Side-chain changes in a minibinder against a Bacillota AAA family ATPase

The target is an AAA family ATPase from Bacillota, possibly just one domain of the protein. Its site is a largely hydrophobic helical surface with strands running alongside and charged residues around the rim. The binder is a helical miniprotein of 63 residues.

Target sequence: MPLTLFCKSLAYFQKLCNRTTTFTERKENLVLYGGVGTGKTHLATAIGVEACNQGKSVRFYRTAALVNELIEAKNAGRLYKMMHQIEKIDVLICDEWGYIPVSQEGAQLLFQVIAGCYEKQSIIIITTNLEFSKWNSIFHDERLTTAMIDRLVHHSYLLTFTGESYRLKHSYMNL

Starting binder: MKPKVSFEDLEEAYKKGDHKGFIKLLIELLKSDDFELFMKGADLASDSDFYQKAFKALSEERQ

Computed backbone of the complex, before any changes:
């Protein structure tokens, strides 16, 4: 990701974090869309670090790992406890959204988390390389996919990463 | 005046598994606008499991 885009995006979301000093205000999600290695995770991490600096609670998951933990919690009878804990978090970061297809059960559990966070006005940040039109291939259910997009995307800022990858920008540091 | 954060500080925190310390170092880099070192340090902990543990631990720390 270009350093200029990183700085502008970070400054914008630092202001967003400051504006959420009351938990009664509706917060908007962030969708970081672009190719692999374009700096999406760097920006998501920076926003999470800034939120921590401002006293906000943050959770960071690879999306596939979150789904696995939800399935394990369900099988152990701890699903509602885990979901309640996640829903209390000010900022939930789901990295690598759509990189690995999930089971039907996994997709349903993930939707329950997203819906709960939406209702509690948590900020959800996702990083993805998958176009919204292809999310059906991940979630296996068109109604579930539509409901997911409605909660995540309709009330979000979308950043599209079209620059060079960060690893390509090792030569970028020479520019 | 605090010592400037270095890449060695980040490596040491990462190797020790000092999850909260690593995130606090990243906070210092953002405060000092050292964004190139921030991105380089963030690459060091590219394993998402490290960040999952680190953000959870810091958020659970009494502030």
């Amino acid at each position: 990701m270009p350093l200029t885009l990183f700085c502008k995006s970070l400054a914008y979301f630092q202001k967003l974090c400051n504006r959420t000093t009351t938990f009664t205000e509706r917060k908007e999600n962030l969708v970081l869309y672009g190719g692999v290695g374009t700096g999406k995770t760097h920006l998501a991490t920076a926003i999470g670090v800034e939120a921590c600096n401002q006293g906000k609670s943050v959770r960071f998951y690879r999306t596939a790992a979150l789904v696995n933990e939800l399935i394990e919690a369900k099988n152990a009878g701890r699903l509602y406890k885990m979901m309640h804990q996640i829903e209390k978090i000010d900022v939930l970061i789901c990295d690598e959204w759509g990189y690995i297809p999930v089971s039907q059960e996994g997709a349903q559990l993930l939707f329950q988390v997203i819906a709960g966070c939406y209702e509690k006005q948590s900020i959800i940040i996702i990083t993805t390389n998958l176009e919204f039109s292809k999310w059906n291939s991940i979630f296996h259910d068109e109604r579930l996919t539509t409901a997911m997009i409605d909660r995540l995307v309709h009330h979000s800022y979308l950043l599209t990463f079209t620059g060079e990858s960060y690893r390509l920008k090792h030569s970028y540091m020479n520019l | 005046m605090k010592p400037k954060v270095s890449f060695e500080d980040l490596e040491e925190a990462y190797k020790k598994g000092d999850h909260k310390g690593f995130i606090k170092l990243l906070i210092e880099l953002l405060k000092s606008d050292d964004f190139e070192l921030f991105m380089k340090g963030a690459d060091l902990a590219s394993d998402s499991d490290f960040y999952q543990k680190a953000f959870k631990a810091l958020s659970e720390e009494r502030q």

All the structures and binding outcomes here come from computation, and none has been measured.

At the start, the binder's second helix lays I23, L26, I27 and L30 around target V49. Its third helix, with F35, F38 and M39, covers target F6, L10, H42 and A46. Its fourth follows the target strands, with F55 reaching G48, V49, C52, V58 and F60. Each mutant is built on, and compared with, the best design so far, which I call the baseline.

What S59A does, basically, is leave predicted binding as it was. Binder S59, in the fourth helix, rests on target S57 and hydrogen-bonds to the backbone of V58. Alanine keeps the packing and gives up the bond, while binder F38 and R62 pick up target V49 and C52. Either the bond is worth little or those gains offset it. The baseline keeps serine.

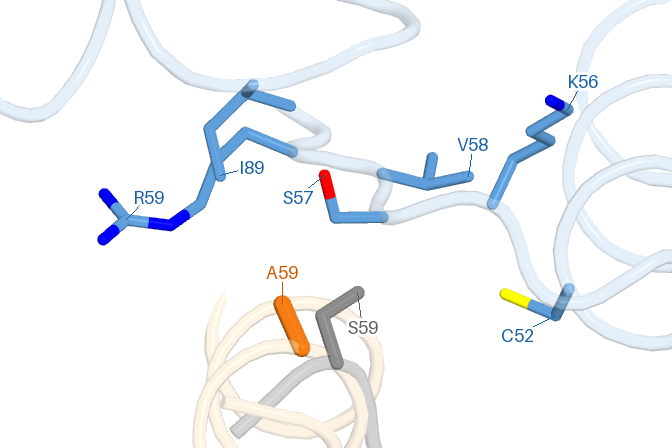
S59A near target S57 and V58, with the old side chain in gray, the new one in orange and target residues in blue. In every panel, a dashed line is a polar contact in that particular model; the discussion ignores those that don't recur across predictions.

With M39R, K56L and Q63N, the complex is predicted to be far looser than with the baseline. In the third helix, arginine keeps methionine's contacts with target L3, F6 and H42 and adds a hydrogen bond to the M1 backbone. Leucine lies on target R59 as lysine did, and binder position 63 has no steady contact either way. I suspect the cost of putting a charge against a greasy patch, but the three mutations cannot be separated.

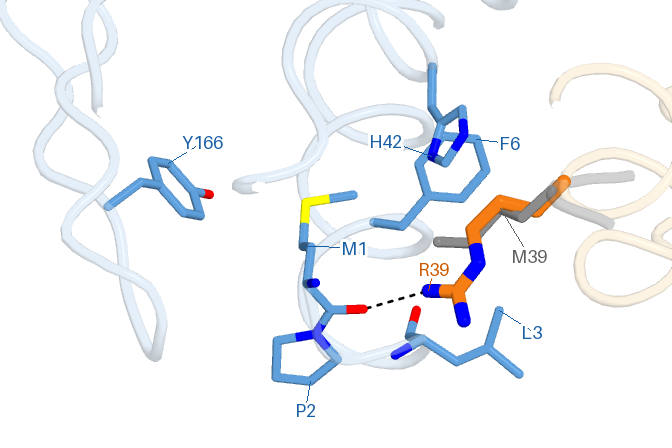
M39R beside target M1, L3, F6 and H42.

For K31Q, predicted binding moves downward. Lysine and glutamine in this second-helix position both just graze target N53, and binder R62 even gains a hydrogen bond to the target G55 backbone. The contacts do not explain the loss.

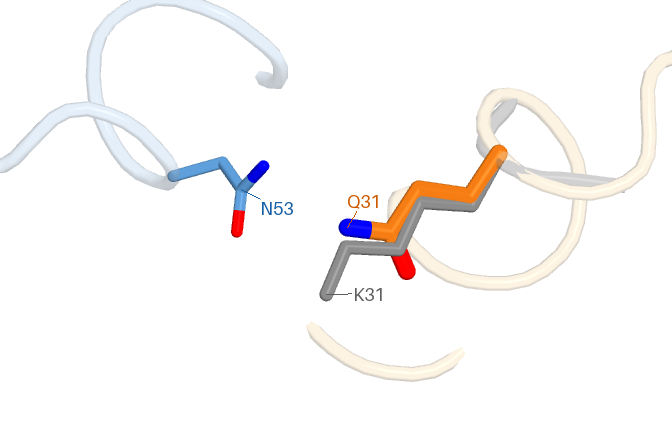
K31Q near target N53, with the old binder laid onto the new pose.

D49E, S59N and E60L together weaken predicted binding. Binder D49 and E60, both in the fourth helix, form salt bridges to target R62 and R59, and neither replacement holds a steady contact. Asparagine at 59 preserves serine's interactions, while binder M39 slips off target H42. The lost charge pairs are a plausible cause, though no mutation is tested alone.

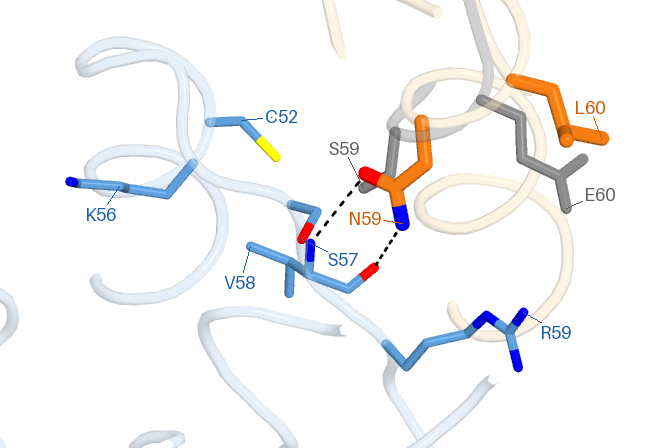
S59N and E60L alongside target S57, V58 and R59.

All told, the L26W, K31T and F38M mutant is predicted to bind far more weakly. In the baseline, binder L26 sits on target V49, K31 brushes N53, and F38 covers F6, T45 and A46. The mutant cannot be placed on the target reliably, so there are no new contacts to read. A bulky tryptophan and the loss of a ring could both upset the hydrophobic face, but that is conjecture.

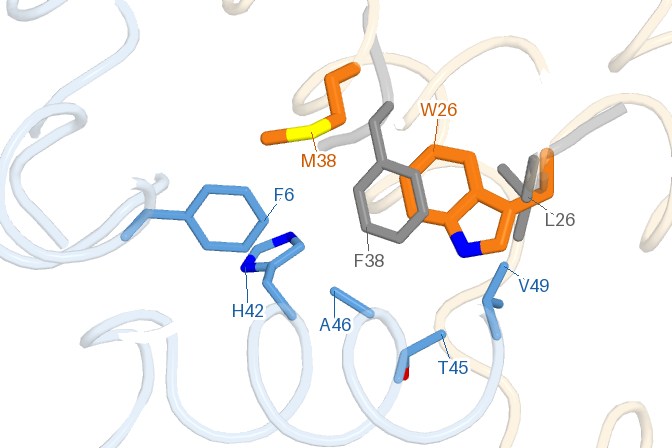
F38M and L26W near target F6, T45, A46 and V49, with the mutant laid onto the earlier design's pose.

What Y51M, K56Q and S59N do together is boost predicted binding. In the fourth helix, tyrosine's packing on target T45 and F60 becomes a light touch from methionine, and glutamine only skims R59, where lysine packed. Asparagine leaves target S57 but retains the bond to the V58 backbone. Farther off, binder F35 moves from target F6 and C7 to F13 and Q14, F38 leaves F6, and L30 reaches E50. The binder seems to settle differently, perhaps helped by having one less positive charge beside target R59. All three mutations enter the baseline.

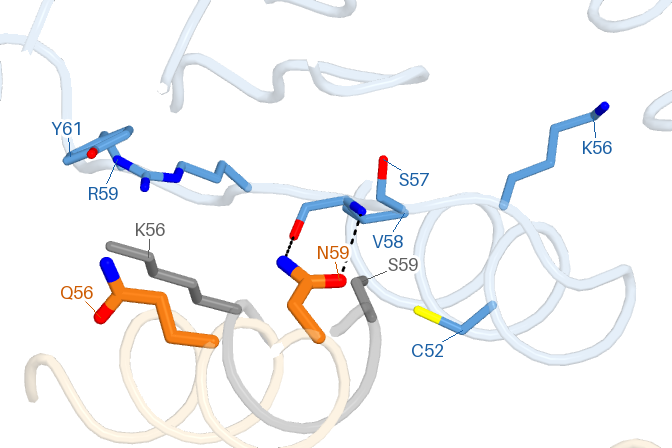
S59N and K56Q alongside target S57, V58, R59 and Y61.

The complex bearing I27L is expected to be looser than this new baseline. Both side chains pack from the second helix onto target V49 and N53, and binder M51 and R62 gain some packing. Isoleucine's branching may fit better, but the contacts give no clear reason.

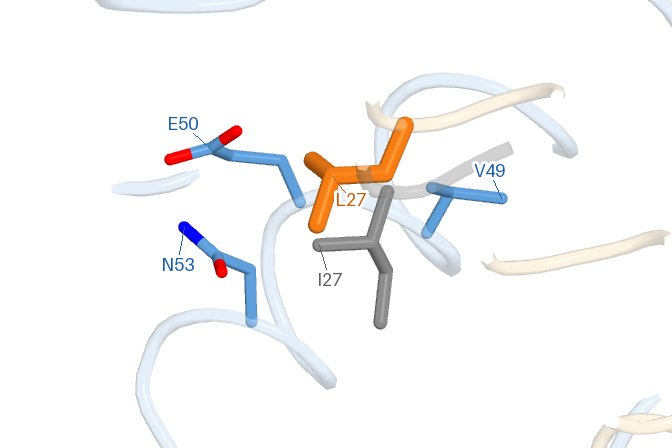
I27L next to target V49, E50 and N53.

For R62W, the predicted direction is sharply downward. Binder R62, at the end of the fourth helix, hydrogen-bonds to the backbone of target C52 in the baseline, whereas tryptophan finds no steady partner. Binder F35 also loses target F13, and new packing by I23, L30 and M51 does not compensate. A long, flexible hydrogen-bond donor appears well suited to reaching this backbone.

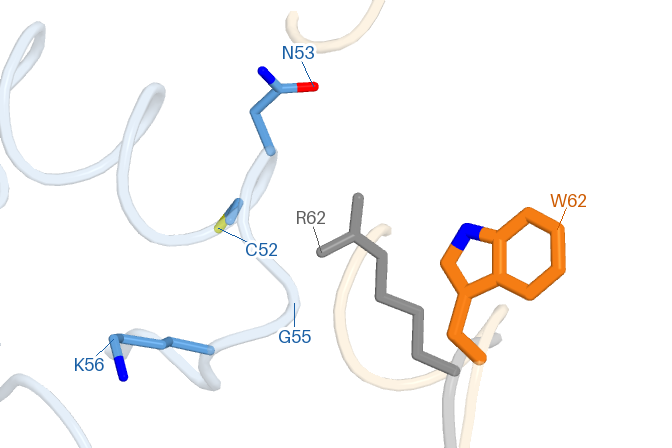
R62W near target C52, N53, G55 and K56.

F35W, A42S and R62T greatly weaken predicted binding. Tryptophan keeps phenylalanine's contacts with target L10, F13 and Q14 and extends to C17. Serine, like alanine, scarcely reaches target H42 and T45. Threonine loses the bond to the C52 backbone, which echoes the previous mutant and makes binder position 62 my main suspect, without clearing the other two.

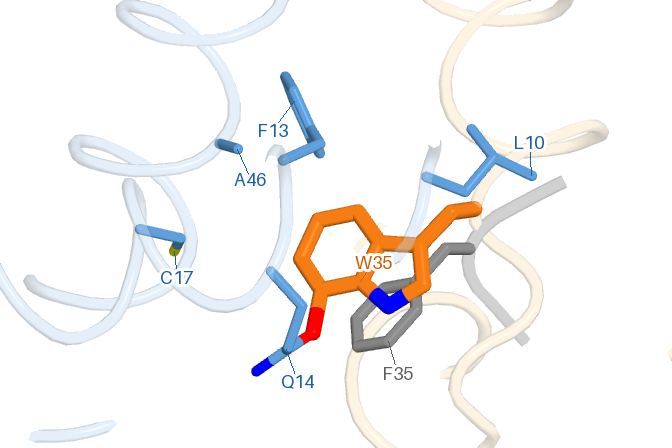
F35W against target L10, F13, Q14 and C17.

All told, Q52E is predicted to bind the target more weakly. Binder Q52, in the fourth helix, packs on target F60 and Y61 and hydrogen-bonds to E69. Glutamate keeps the packing but puts a negative charge close to E69. Since the shape hardly changes, the likely cause is a hydrogen bond traded for repulsion.

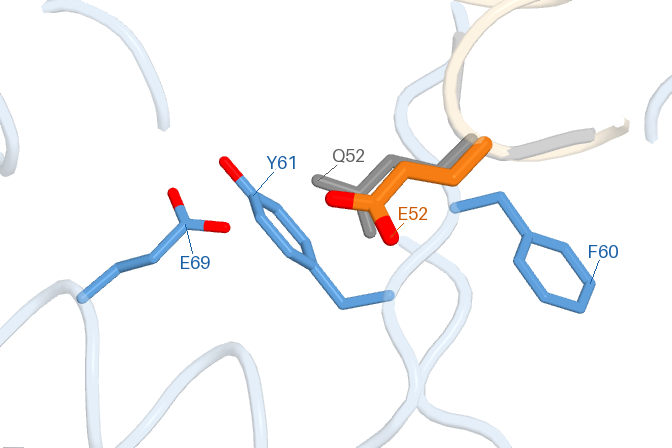
Q52E beside target F60, Y61 and E69.

What Q56W does is reduce predicted binding. The tryptophan lies against target R59, which glutamine hardly reaches, and binder M51 and R62 gain packing on target F60 and C52. An aromatic ring on arginine can be favorable, so the contacts leave this result unexplained. More contact is no guarantee of a better design.

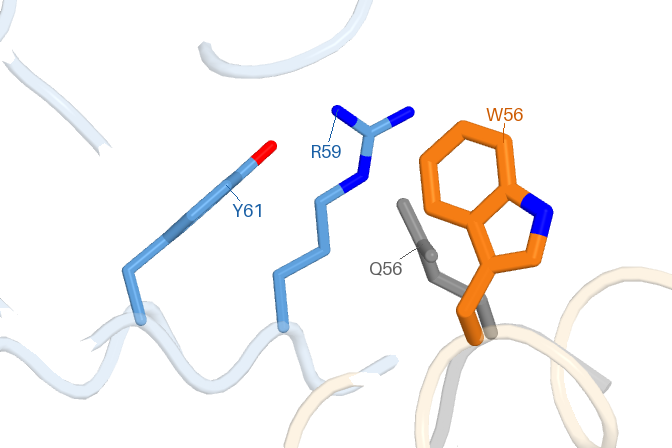
Q56W beside target R59 and Y61.

With F35E, the modelled complex is about as tight as the baseline. Glutamate stays on target L10 and exchanges F13 and Q14 for A11, while binder D43 gains packing on H42. For so drastic a swap, that suggests this spot in the third helix is exposed enough to take a charge. Phenylalanine stays.

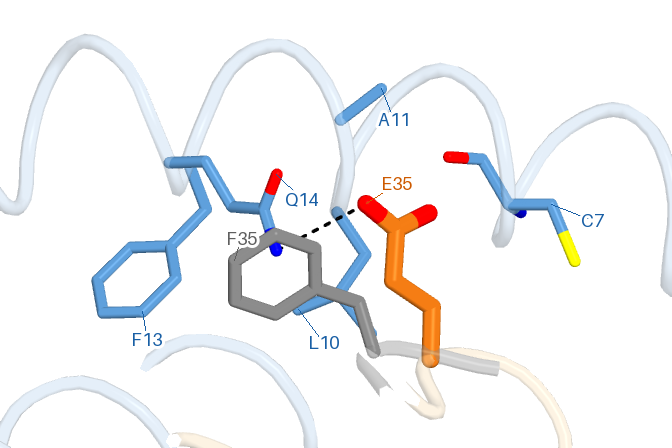
F35E near target L10, A11, F13 and Q14.

For E36L, predicted binding moves neither up nor down. Glutamate, next along the third helix, packs on target L10, and leucine touches both L10 and F6. Binder D43 adds packing on target H42, and binder R62 a bond to the K56 backbone. Extra hydrophobic contact here apparently buys little, and the mutation is not kept.

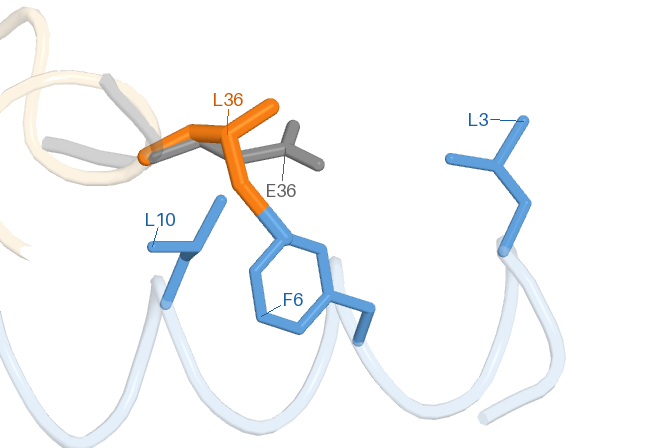
E36L near target L3, F6 and L10.

M39I, M51L and F55I weaken predicted binding substantially. Isoleucine at 39 adds target F6 to methionine's H42 contact, and leucine at 51 firms up the touch on T45. Isoleucine at 55 retains target C52, V58 and F60 but loses G48 and V49, and binder R62 loses its bond to C52. Glycine leaves room that a flat ring can fill, so I suspect F55I most, although it is not isolated.

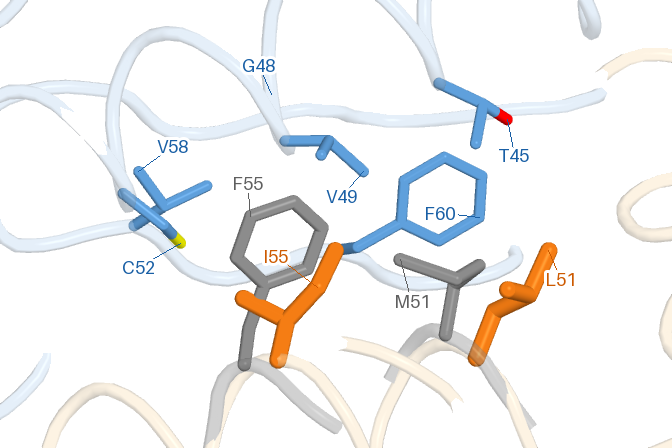
F55I and M51L against target T45, G48, V49, C52, V58 and F60.

All told, the Q56K mutant is expected to bind more weakly. It restores the starting lysine, which makes no steady contact, in place of glutamine's light touch on target R59. Repulsion between two positive side chains could account for this, though not for the earlier tryptophan result. In this background, at least, the predictions prefer the small neutral amide to both.

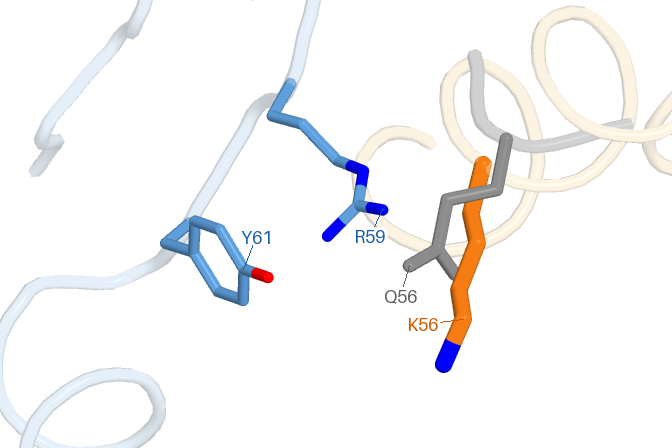
Q56K near target R59 and Y61.

What A42G does, basically, is cut predicted binding sharply. Binder A42, in the third helix, just grazes target H42 and T45, and glycine keeps only the touch on H42. Binder F38 loses target V49, and gains elsewhere, including a hydrogen bond from binder S48 to target D95, do not make up the deficit. Removing the methyl probably leaves a gap, and glycine may also destabilize the helix.

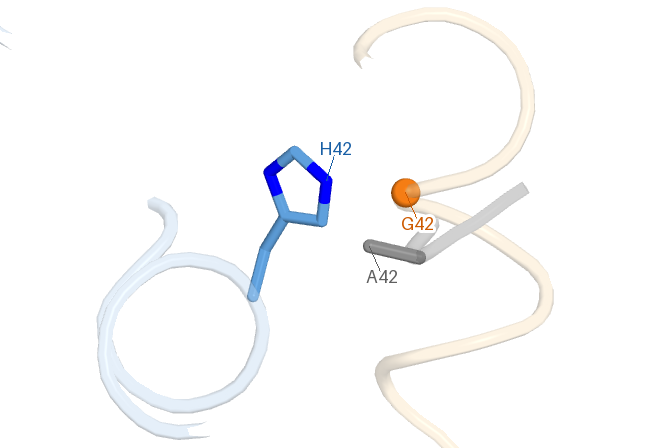
A42G near target H42, with the old binder laid onto the new pose.

The complex bearing A42I is predicted to be tighter than the baseline. Isoleucine packs on target H42, T45 and A46, where alanine fell short. Its neighbors adjust: binder I23 gains target V49, I27 shifts from V49 to C52, E36 gains F6, F38 leaves T45 and Q52 leaves Y61. Taken with the glycine result, this suggests an underfilled space that suits a larger hydrophobic side chain. A42I joins the baseline.

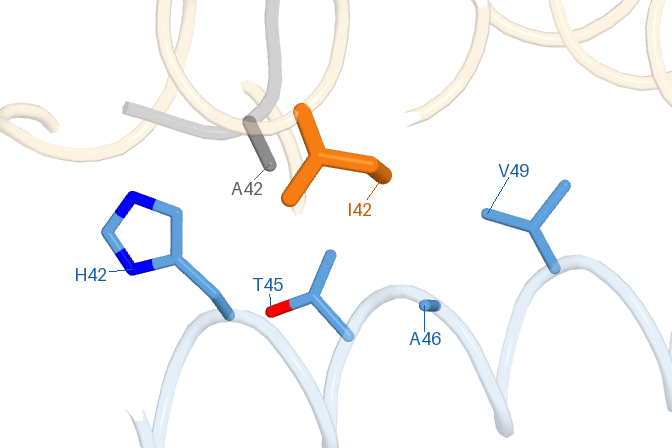
A42I against target H42, T45, A46 and V49.

For L30V, F38L and D43E together, predicted binding shows no real shift. Valine gives up leucine's contacts with target F13 and V49, keeping E50 and adding N53. Leucine at 38 loses target F13 and only skims A46 and V49, where phenylalanine packed. Glutamate preserves aspartate's hydrogen bond and packing with target H42. The contacts do not explain why so much thinning is tolerated, and none of these mutations is kept.

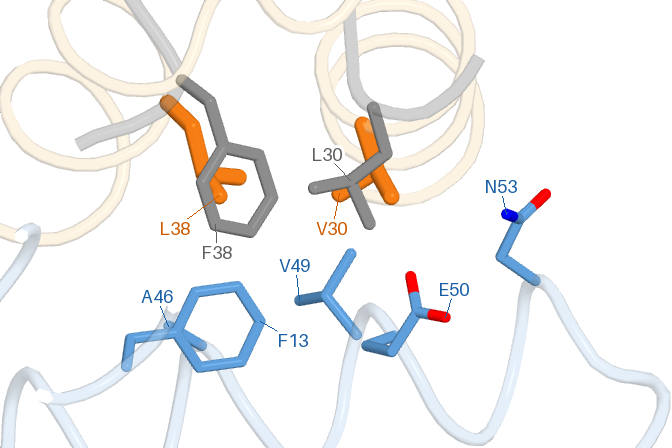
L30V and F38L near target F13, A46, V49, E50 and N53.

The best design overall carries A42I, Y51M, K56Q and S59N. It is predicted to bind far better than the starting binder, and its interface is modelled with confidence.

Final binder: MKPKVSFEDLEEAYKKGDHKGFIKLLIELLKSDDFELFMKGIDLASDSDFMQKAFQALNEERQ

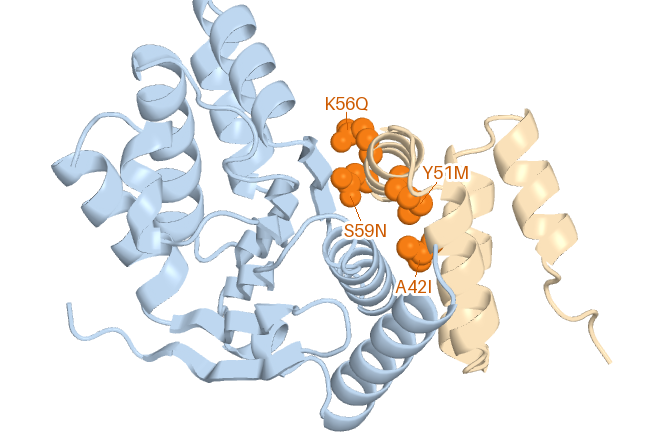
The whole final complex, with the target in pale blue, the binder in pale orange and the side chains that differ from the start as orange spheres.

The predictions favor a binder with a well-fitted hydrophobic center. Position 42 has the clearest evidence, with isoleucine filling the space by target H42, T45 and A46. Binder F55 spans target G48, V49, C52 and the strands, M39 covers F6, S9, L10 and A46, and I23, L26, I27, L30 and F38 surround V49. Of these, only I27 is changed alone, and it is preferred to leucine. Positions 35 and 36 are forgiving, and 30 and 38 tolerate some trimming in combination.

Around that center, the predictions favor well-placed polar side chains. Binder R62 and N59 bond to the target backbone at C52 and V58, although position 59 also accepts alanine in the starting design. Binder D43 bonds to target H42, and Q56 bonds to target R59 in the final model. Glutamine is preferred to glutamate at 52, and lysine to glutamine at 31. The things to avoid are glycine at 42, loss of arginine at 62, lysine or tryptophan at 56, and a negative charge facing target E69. More tentatively, since they appear only in combinations, the predictions also argue against a charge at 39, a smaller side chain at 55, and loss of the acidic residues' salt bridges at 49 and 60.